The target was a zinc finger Ogr/Delta-type domain-containing protein from unclassified Armatimonadota.

Its sequence was: MPSLPDEEIMKLRPMCNCCKKRLTRIILPHTPWNESGQYLFHCLISGRVTPIRDIEYVIRTGKQEPEVEEAVET

The starting minibinder was: HPLAILHITVIMKPTEAAYRAARDAAKRKYRVLAVFPFGPDEYTIVIDVDGEKMQIDLERSESSPDRVEIFFYGADSPSLYRVADEIRRAIEAQ

Structure prediction before any mutation:
């Protein structure tokens, strides 16, 4: 799945599906506290953390996230 | 180490001024790896704290316009709280 360049990813402000707000923050990959190898997006309202792969569908298509059940975090 | 998120609020600072104070304080003690000025009220700073990355996000509060919200993302360790305290103090000293 082709990804945006890191510079472009860091400029994104995706909306949170639950809150419909653009307060989602980008959390860096490949750190001891983020071992997923993916950018994570943290919703400042709901506290949900979502991997970028779940958001790239929205970015590419302009549609809501695919119908996928979100995991319970923390 | 799991992800930890620490959130603080600073009153009555222009967001750019808080960002510059935070960036300058971080540079005095840590290596600044990257900065992202996403907008006049949205900044991200990434630092290296003793070999571990930490991300610091600053934004103007929508609900309380005289406040700047600051988020620290990093390993769940004492360094997260130490850095947050250092940054808060540096901003408040402005």
């Amino acid at each position: 799945m082709p990804s945006l360049p890191d510079e472009e990813i860091m400029k994104l402000r995706p909306m949170c599906n639950c809150c419909k707000k653009r307060l989602t923050r980008i959390i860096l990959p490949h750190t001891p506290w983020n071992e997923s190898g993916q950018y994570l997006f943290h919703c400042l309202i709901s506290g949900r953390v979502t991997p970028i792969r779940d958001i790239e569908y929205v970015i590419r298509t302009g549609k809501q996230e695919p119908e996928v059940e979100e995991a319970v975090e923390t | 180490h799991p992800l930890a998120i620490l959130h603080i609020t600073v009153i009555m600072k222009p967001t750019e001024a808080a960002y510059r104070a935070a960036r300058d304080a971080a540079k005095r003690k840590y290596r600044v790896l990257a900065v992202f000025p996403f907008g006049p009220d949205e900044y991200t700073i990434v630092i290296d704290v003793d070999g571990e990355k930490m991300q610091i996000d600053l934004e103007r509060s929508e609900s309380s316009p005289d406040r700047v919200e600051i988020f620290f993302y990093g390993a769940d360790s004492p360094s997260l709280y130490r850095v947050a305290d250092e940054i808060r103090r540096a901003i408040e000293a402005q």

Nothing was measured at the bench, so every structure and every effect on binding was a computed prediction.

The first step changed the binder's alanine 25 to valine and lysine 53 to arginine, which increased its predicted affinity for the target. Position 25, in the first helix, had no lasting contact with the target in either form. On the fourth strand, Lys53 had rested against target Thr31 and made a backbone hydrogen bond to target Trp33, whereas Arg53 only grazed those two and neighbouring His30. The contacts therefore did not explain the gain, and neither replacement could claim it alone. Both were carried into the reference, meaning the best design so far.

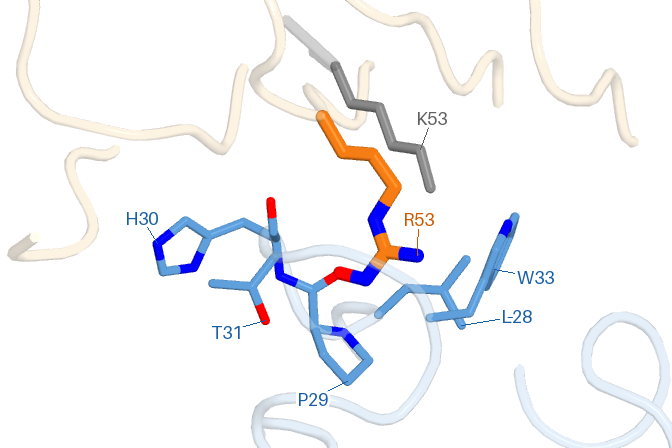
Lysine 53 to arginine beside target Leu28, Pro29, His30, Thr31 and Trp33, with the old side chain gray, the new one orange and target residues blue. Only one of the repeated predictions is pictured each time, with dashes for its possible hydrogen bonds; the description keeps to bonds found in a majority of the models.

Following isoleucine 5 to valine and phenylalanine 36 to valine, the binder was predicted to hold the target far less tightly. Ile5, on the first strand, had leaned on target His42, and Phe36, on the second, had covered target Glu7 and Met10. The variant could not be placed on the target with confidence. Valine is still hydrophobic but is smaller than either original, so it may have left gaps at one or both sites. The reference stood.

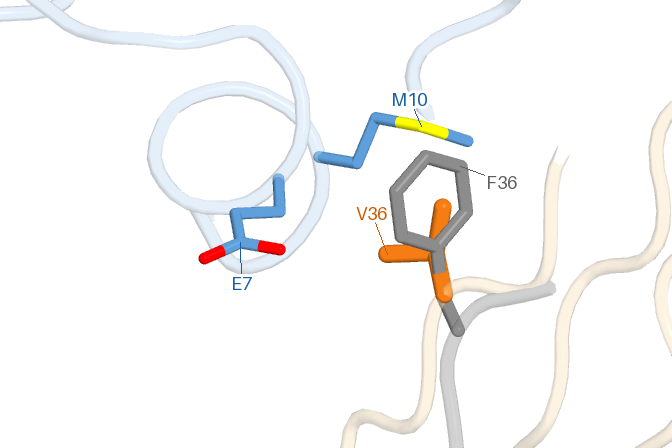
Phenylalanine 36 to valine, overlaid on the earlier pose, with target Glu7 and Met10.

When glutamine 55 to glutamate, glutamate 59 to aspartate and tyrosine 73 to arginine went ahead, the reference remained by far the better predicted binder. Gln55 had touched target Ile27 and hydrogen-bonded to the backbone of target Leu28, while Glu59 had formed a salt bridge with target Arg25. Tyr73 had lain against target Ile27 and His42, hydrogen-bonding to the latter. No reliable arrangement emerged for the variant. Losing an amide donor, shortening an acid or trading a ring for a charge could each have been responsible.

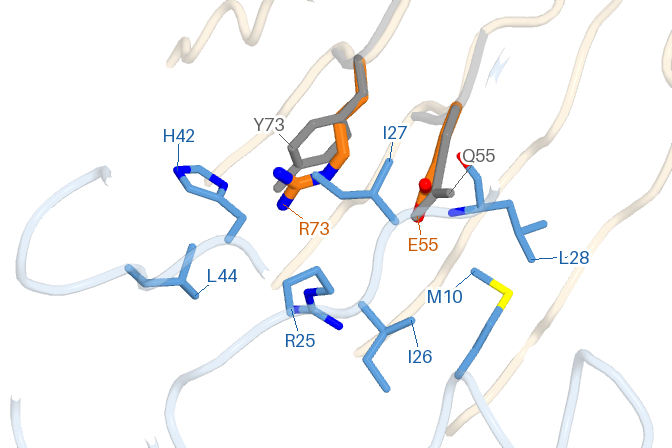
Tyrosine 73 to arginine and glutamine 55 to glutamate, overlaid on the earlier pose, near target Ile26, Ile27, Leu28 and His42.

Next came phenylalanine 38 to leucine with phenylalanine 71 to tyrosine, a pair expected to strengthen the complex. Leu38, on the second strand, sat against target Met10 and Lys11 just as the ring had, and Tyr71, on the fifth, kept target His42 and Leu44 as its partners. What shifted was the binder's Phe36, which now reached target Asp6 and Leu28. Perhaps a smaller neighbour let that ring settle, although the two replacements were never separated. Both joined the reference.

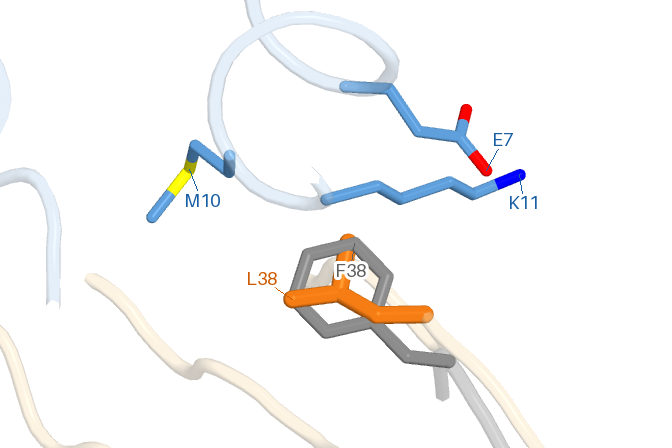
Phenylalanine 38 to leucine, with target Glu7, Met10 and Lys11.

With glutamate 59 to histidine swapped in, the design ended up a stronger binder in the prediction. Glu59, on the fourth strand, had lain along target Arg25 and paired with its charge. His59 kept the close contact and made a hydrogen bond instead, and the binder's loop residue Glu62 came to rest on target Leu23. A histidine ring can offer arginine both a flat face and a hydrogen-bond acceptor, which may have suited this site better than a salt bridge. This design became the reference.

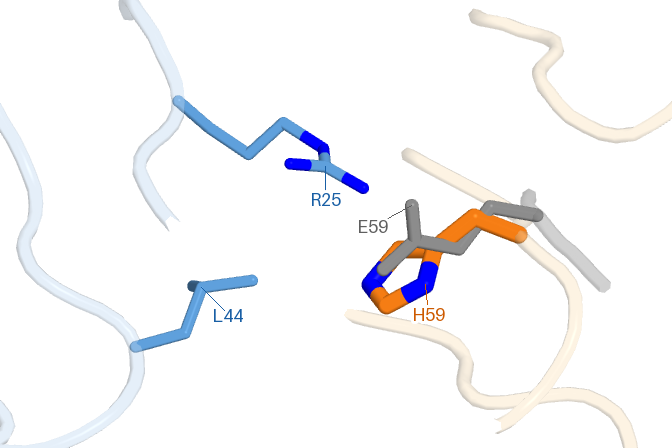
Glutamate 59 to histidine, with target Arg25 and Leu44.

The step from leucine 38 to glutamate was a large predicted regression from the reference. Leu38 had nestled against target Met10 and Lys11, and with glutamate there the binder found no convincing position. One might have expected an acid to welcome a nearby lysine, but both residues that had worked here, phenylalanine and leucine, were nonpolar. That suggested the site called for hydrophobic cover over the methionine and the lysine's carbon chain. Leucine stayed.

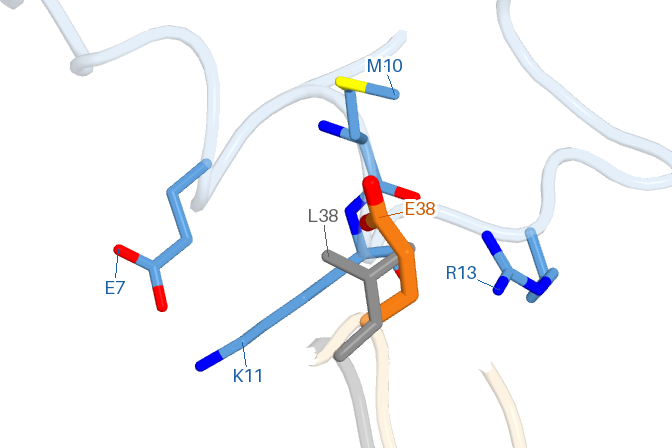
Leucine 38 to glutamate, overlaid on the earlier pose, with target Glu7, Met10, Lys11 and Arg13.

Within the binder, changing glutamate 42 to valine and glutamate 62 to asparagine left the predicted affinity about the same. Glu42, on the third strand, had made a salt bridge with target Arg13, which Val42 merely brushed. Asn62 met target Leu23 as the glutamate had. Unless the two effects cancelled, neither the salt bridge nor the loop's charge seemed to contribute much. The reference kept both glutamates.

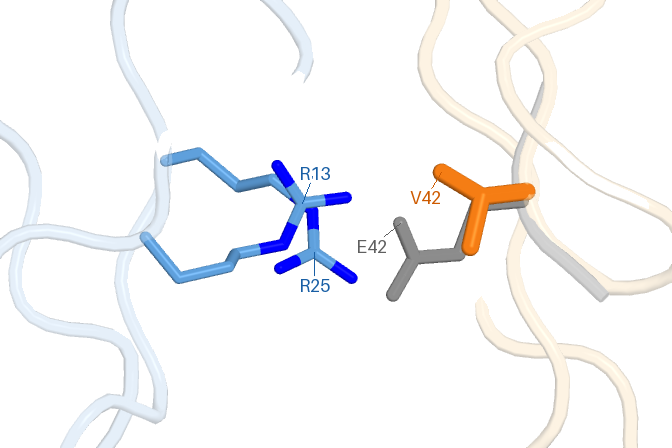
Glutamate 42 to valine, with target Arg13 and Arg25.

After aspartate 57 to tyrosine, glutamate 62 to proline and alanine 75 to serine, the binder was expected to bind less tightly. Tyr57 pressed against target Arg25 and hydrogen-bonded to it, where Asp57 had hardly reached, but the binder's His59 lost its hold on that same arginine. Pro62 let go of target Leu23, Ser75 only skimmed target Trp33 where alanine had fitted closely, and the binder's Gln55 lost a hydrogen bond to the backbone of target Ile26. The new contacts apparently did not repay these losses, and the reference was unchanged.

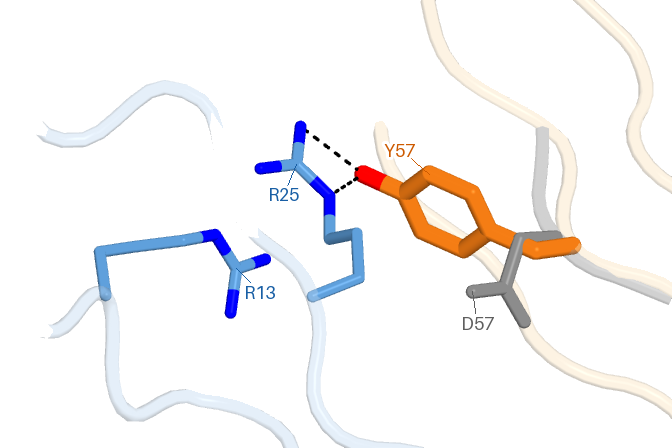
Aspartate 57 to tyrosine, with target Arg13 and Arg25.

Once phenylalanine 36 to leucine was made, the reference was still the better predicted binder. The ring had spanned target Asp6, Glu7 and Leu28, whereas Leu36 met target Glu7 and Met10. The effects spread: the binder's His1 and Leu3 found target His30, and Leu3 also found target Leu40, but binder Leu3, Leu38 and Arg53 parted from target Trp33, Met10 and Thr31, respectively. The broad ring probably helped set how the whole binder sat, and it was retained.

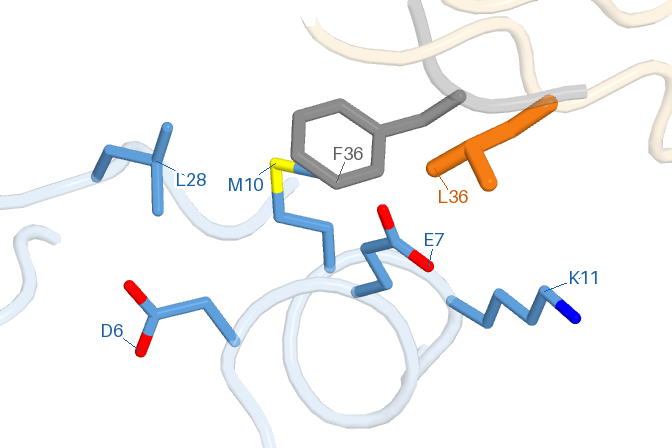
Phenylalanine 36 to leucine, with target Asp6, Glu7, Met10, Lys11 and Leu28.

Together, histidine 1 to leucine, phenylalanine 36 to asparagine and histidine 59 to leucine were expected to weaken the complex greatly. Leu1 gave up a faint touch on target Pro32 and Trp33. Asn36 left the ring's partners for target Lys11, and Leu59 lay against target Arg25 and Leu44 without histidine's hydrogen bond. Elsewhere, binder Asp57 gained a salt bridge to target Arg25 and binder Val46 met target Met10, while contacts with target Ile27, Thr31 and Trp33 fell away. The binder seemed to have shifted to a poorer fit, and none of these replacements was kept.

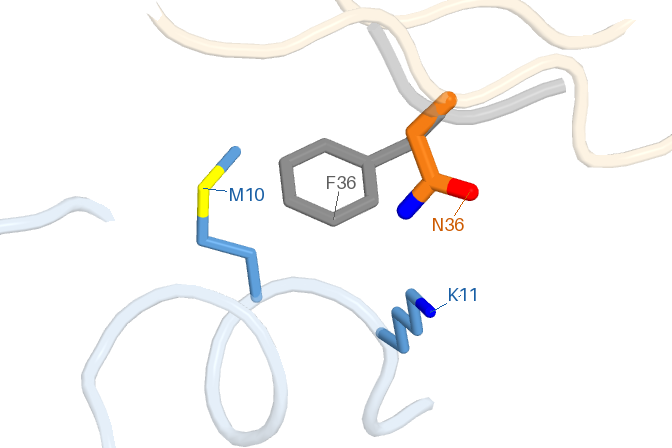
Phenylalanine 36 to asparagine, with the old binder overlaid on the new pose, near target Met10 and Lys11.

Swapping in histidine 1 to leucine and glutamine 55 to isoleucine produced a far weaker predicted binder. His1 had been marginal at the interface, but Gln55, on the fourth strand, had hydrogen-bonded to the target backbone at Ile26 and Leu28 while lying against Ile27 between them. Isoleucine's side chain cannot make those bonds, and the variant had no dependable placement. Position 55 was thus the likelier cause, though this step did not isolate it. The reference held.

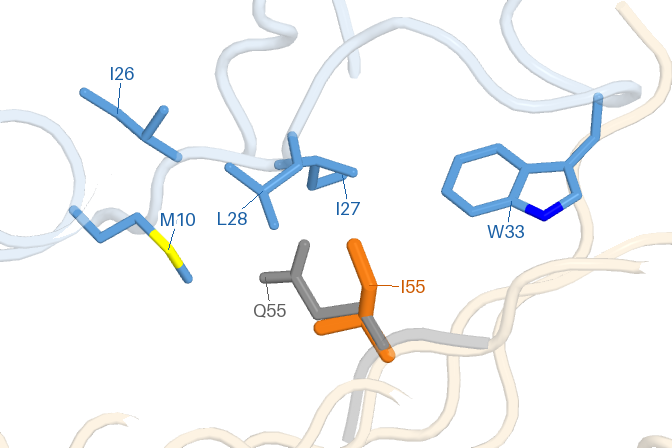
Glutamine 55 to isoleucine, overlaid on the earlier pose, with target Met10, Ile26, Ile27, Leu28 and Trp33.

The step combining proline 14 to leucine, arginine 23 to glutamate and serine 63 to lysine was a predicted improvement on the reference. Binder positions 14 and 63 lay in loops and position 23 in the first helix, and none made sustained contact with the target before or after. The contacts offered no explanation, although an effect on the binder's own fold was conceivable. All three passed into the new reference.

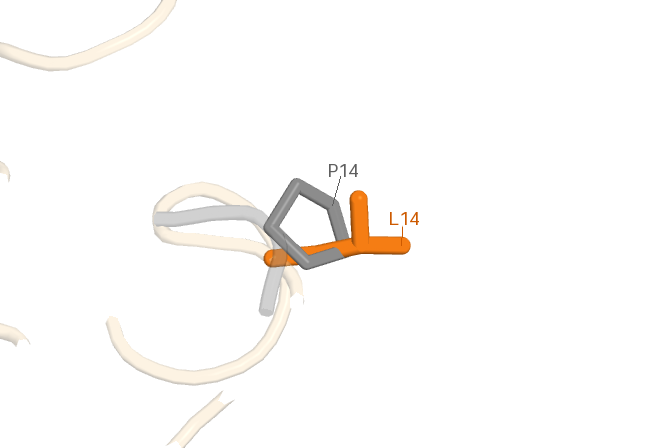
Proline 14 to leucine, with no target residue near enough to draw.

Changing the binder's phenylalanine 36 to tryptophan and glutamine 55 to methionine sharply decreased its computed affinity. Trp36 covered the same target residues as the reference's phenylalanine, namely Asp6, Glu7, Met10 and Leu28. Met55 lay among target Met10, Ile27 and Leu28 but made no hydrogen bonds to the backbone, and the binder's Thr44 lost touch with target Met10. Hydrophobic contact was probably a poor substitute for the glutamine's bonds, though the bulkier ring may also have mattered. Neither replacement was adopted.

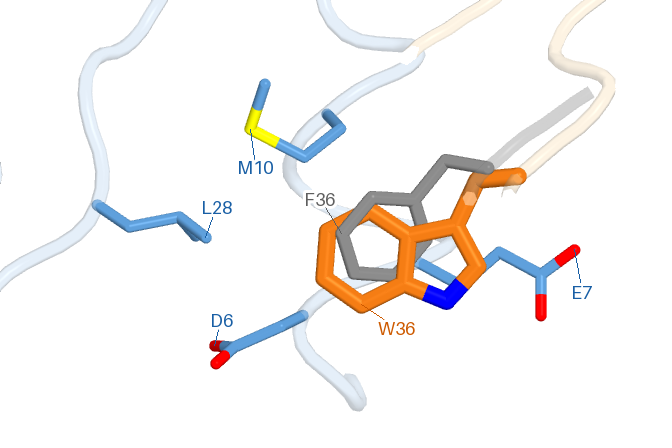
Phenylalanine 36 to tryptophan, with target Asp6, Glu7, Met10 and Leu28.

Following aspartate 57 to glutamate, the design was predicted to bind far less tightly. Both acids only grazed target Arg25 from the fourth strand, with the longer one also brushing target Met10. The larger differences lay elsewhere: binder Phe36 lost target Asp6 and Leu28, and binder Leu38 lost target Met10. New contacts, including a salt bridge from binder Glu42 to target Arg25, evidently did not compensate. One extra methylene may have nudged the second strand out of place, and the reference kept aspartate.

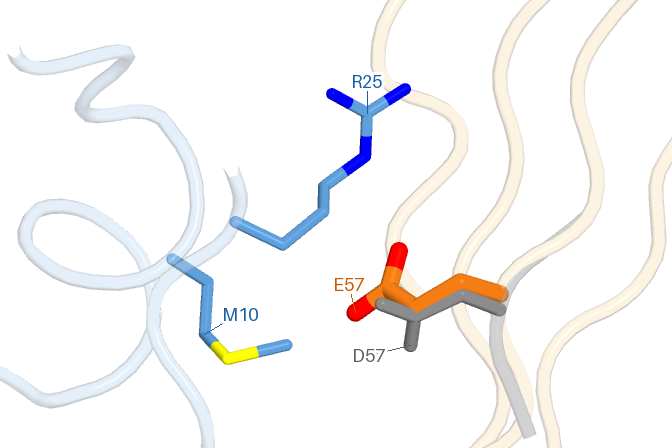
Aspartate 57 to glutamate, with target Met10 and Arg25.

When histidine 59 to asparagine went ahead, the reference was predicted to remain the better binder. Asn59 preserved the hydrogen bond to target Arg25 but no longer lay snugly against it, and the binder's Phe36 slipped off target Leu28. This suggested that the histidine's flat surface counted alongside its hydrogen bond. His59 stayed.

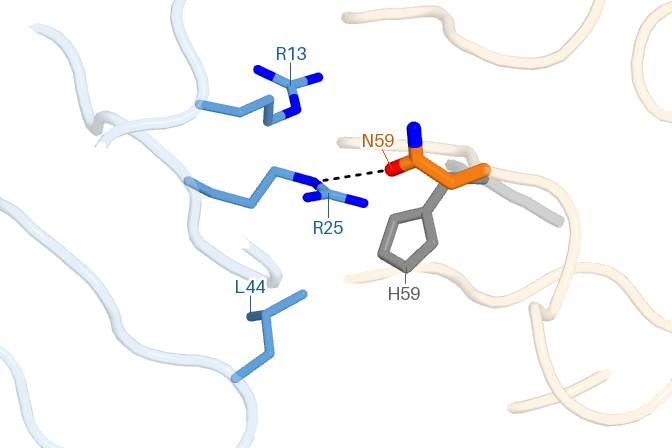
Histidine 59 to asparagine, with target Arg13, Arg25 and Leu44.

Leucine 3 to tryptophan, arginine 53 to tyrosine and glutamate 62 to aspartate were together expected to weaken the complex severely. Leu3 had rested on target Trp33 and Glu62 on target Leu23. Arg53, in this reference, had lain against target His30 and made a backbone hydrogen bond to target Trp33. No trustworthy complex was obtained for the variant. Two new aromatic side chains might have crowded the target's loop around Trp33, but the blame could not be apportioned, and the reference stood.

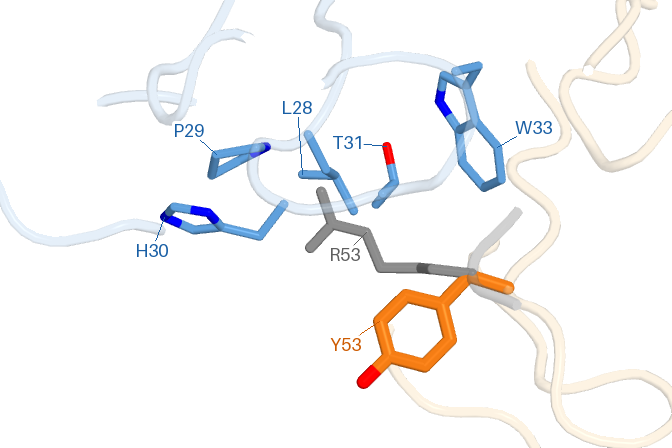
Arginine 53 to tyrosine, overlaid on the earlier pose, with target Leu28, Pro29, His30, Thr31 and Trp33.

With arginine 53 to lysine and histidine 59 to glutamate swapped in, both returns to starting residues, the design ended up a much weaker predicted binder. Lys53 stayed against target His30 but lacked the backbone hydrogen bond to target Trp33. Glu59 recovered its salt bridge with target Arg25, while the binder's Glu62 came away from target Leu23. This agreed with the earlier preference for histidine, although the lysine's share remained unknown. Neither reversal was kept.

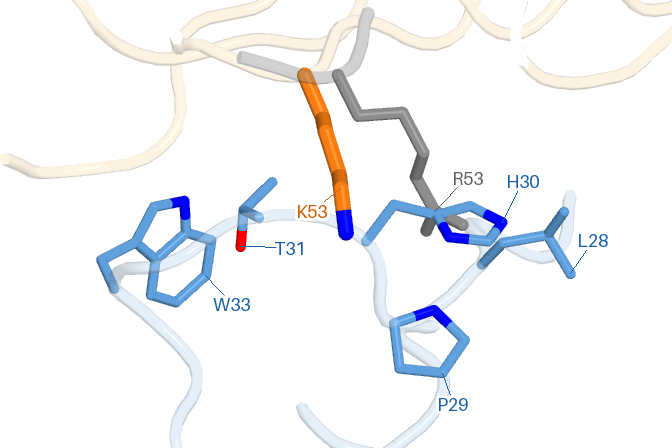
Arginine 53 to lysine, with target Leu28, Pro29, His30, Thr31 and Trp33.

The best design overall therefore differed from the start by Leu14, Glu23, Val25, Leu38, Arg53, His59, Lys63 and Tyr71. It was predicted to bind far better than the starting design, through a confidently modelled interface.

Its sequence was: HPLAILHITVIMKLTEAAYRAAEDVAKRKYRVLAVFPLGPDEYTIVIDVDGERMQIDLHRSEKSPDRVEIYFYGADSPSLYRVADEIRRAIEAQ

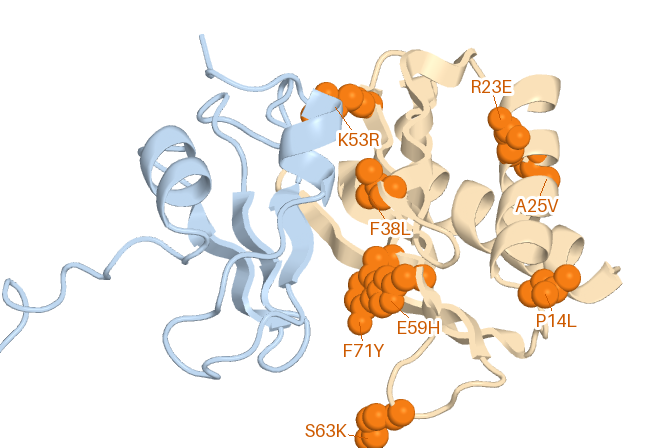
The whole final complex, with the target pale blue, the binder pale orange and side chains that differ from the start as orange spheres.

So what did this target want? Against its helix around Met10, the predictions favored a phenylalanine at binder position 36, broad enough to reach target Leu28 as well, and a nonpolar side chain such as leucine at 38. Along the target backbone from Ile26 to Leu28, they favored a hydrogen-bonding glutamine at 55, although that position was only ever changed in company. Near target Arg25, they preferred histidine at 59 and a short aspartate at 57. The binder's Ile5, Tyr71 and Tyr73 gathered around target His42, and its Leu3 and Arg53 held the target loop bearing Trp33, though none of these was tested alone.

The predictions went against an acid at 38, a smaller side chain at 36, a longer one at 57 and every combination that removed the amide at 55. Added aromatic bulk near target Trp33 was also suspect. Salt bridges to the target's arginines were a poor guide to predicted affinity, and close-fitting surfaces with well-placed hydrogen bonds appeared to count for more.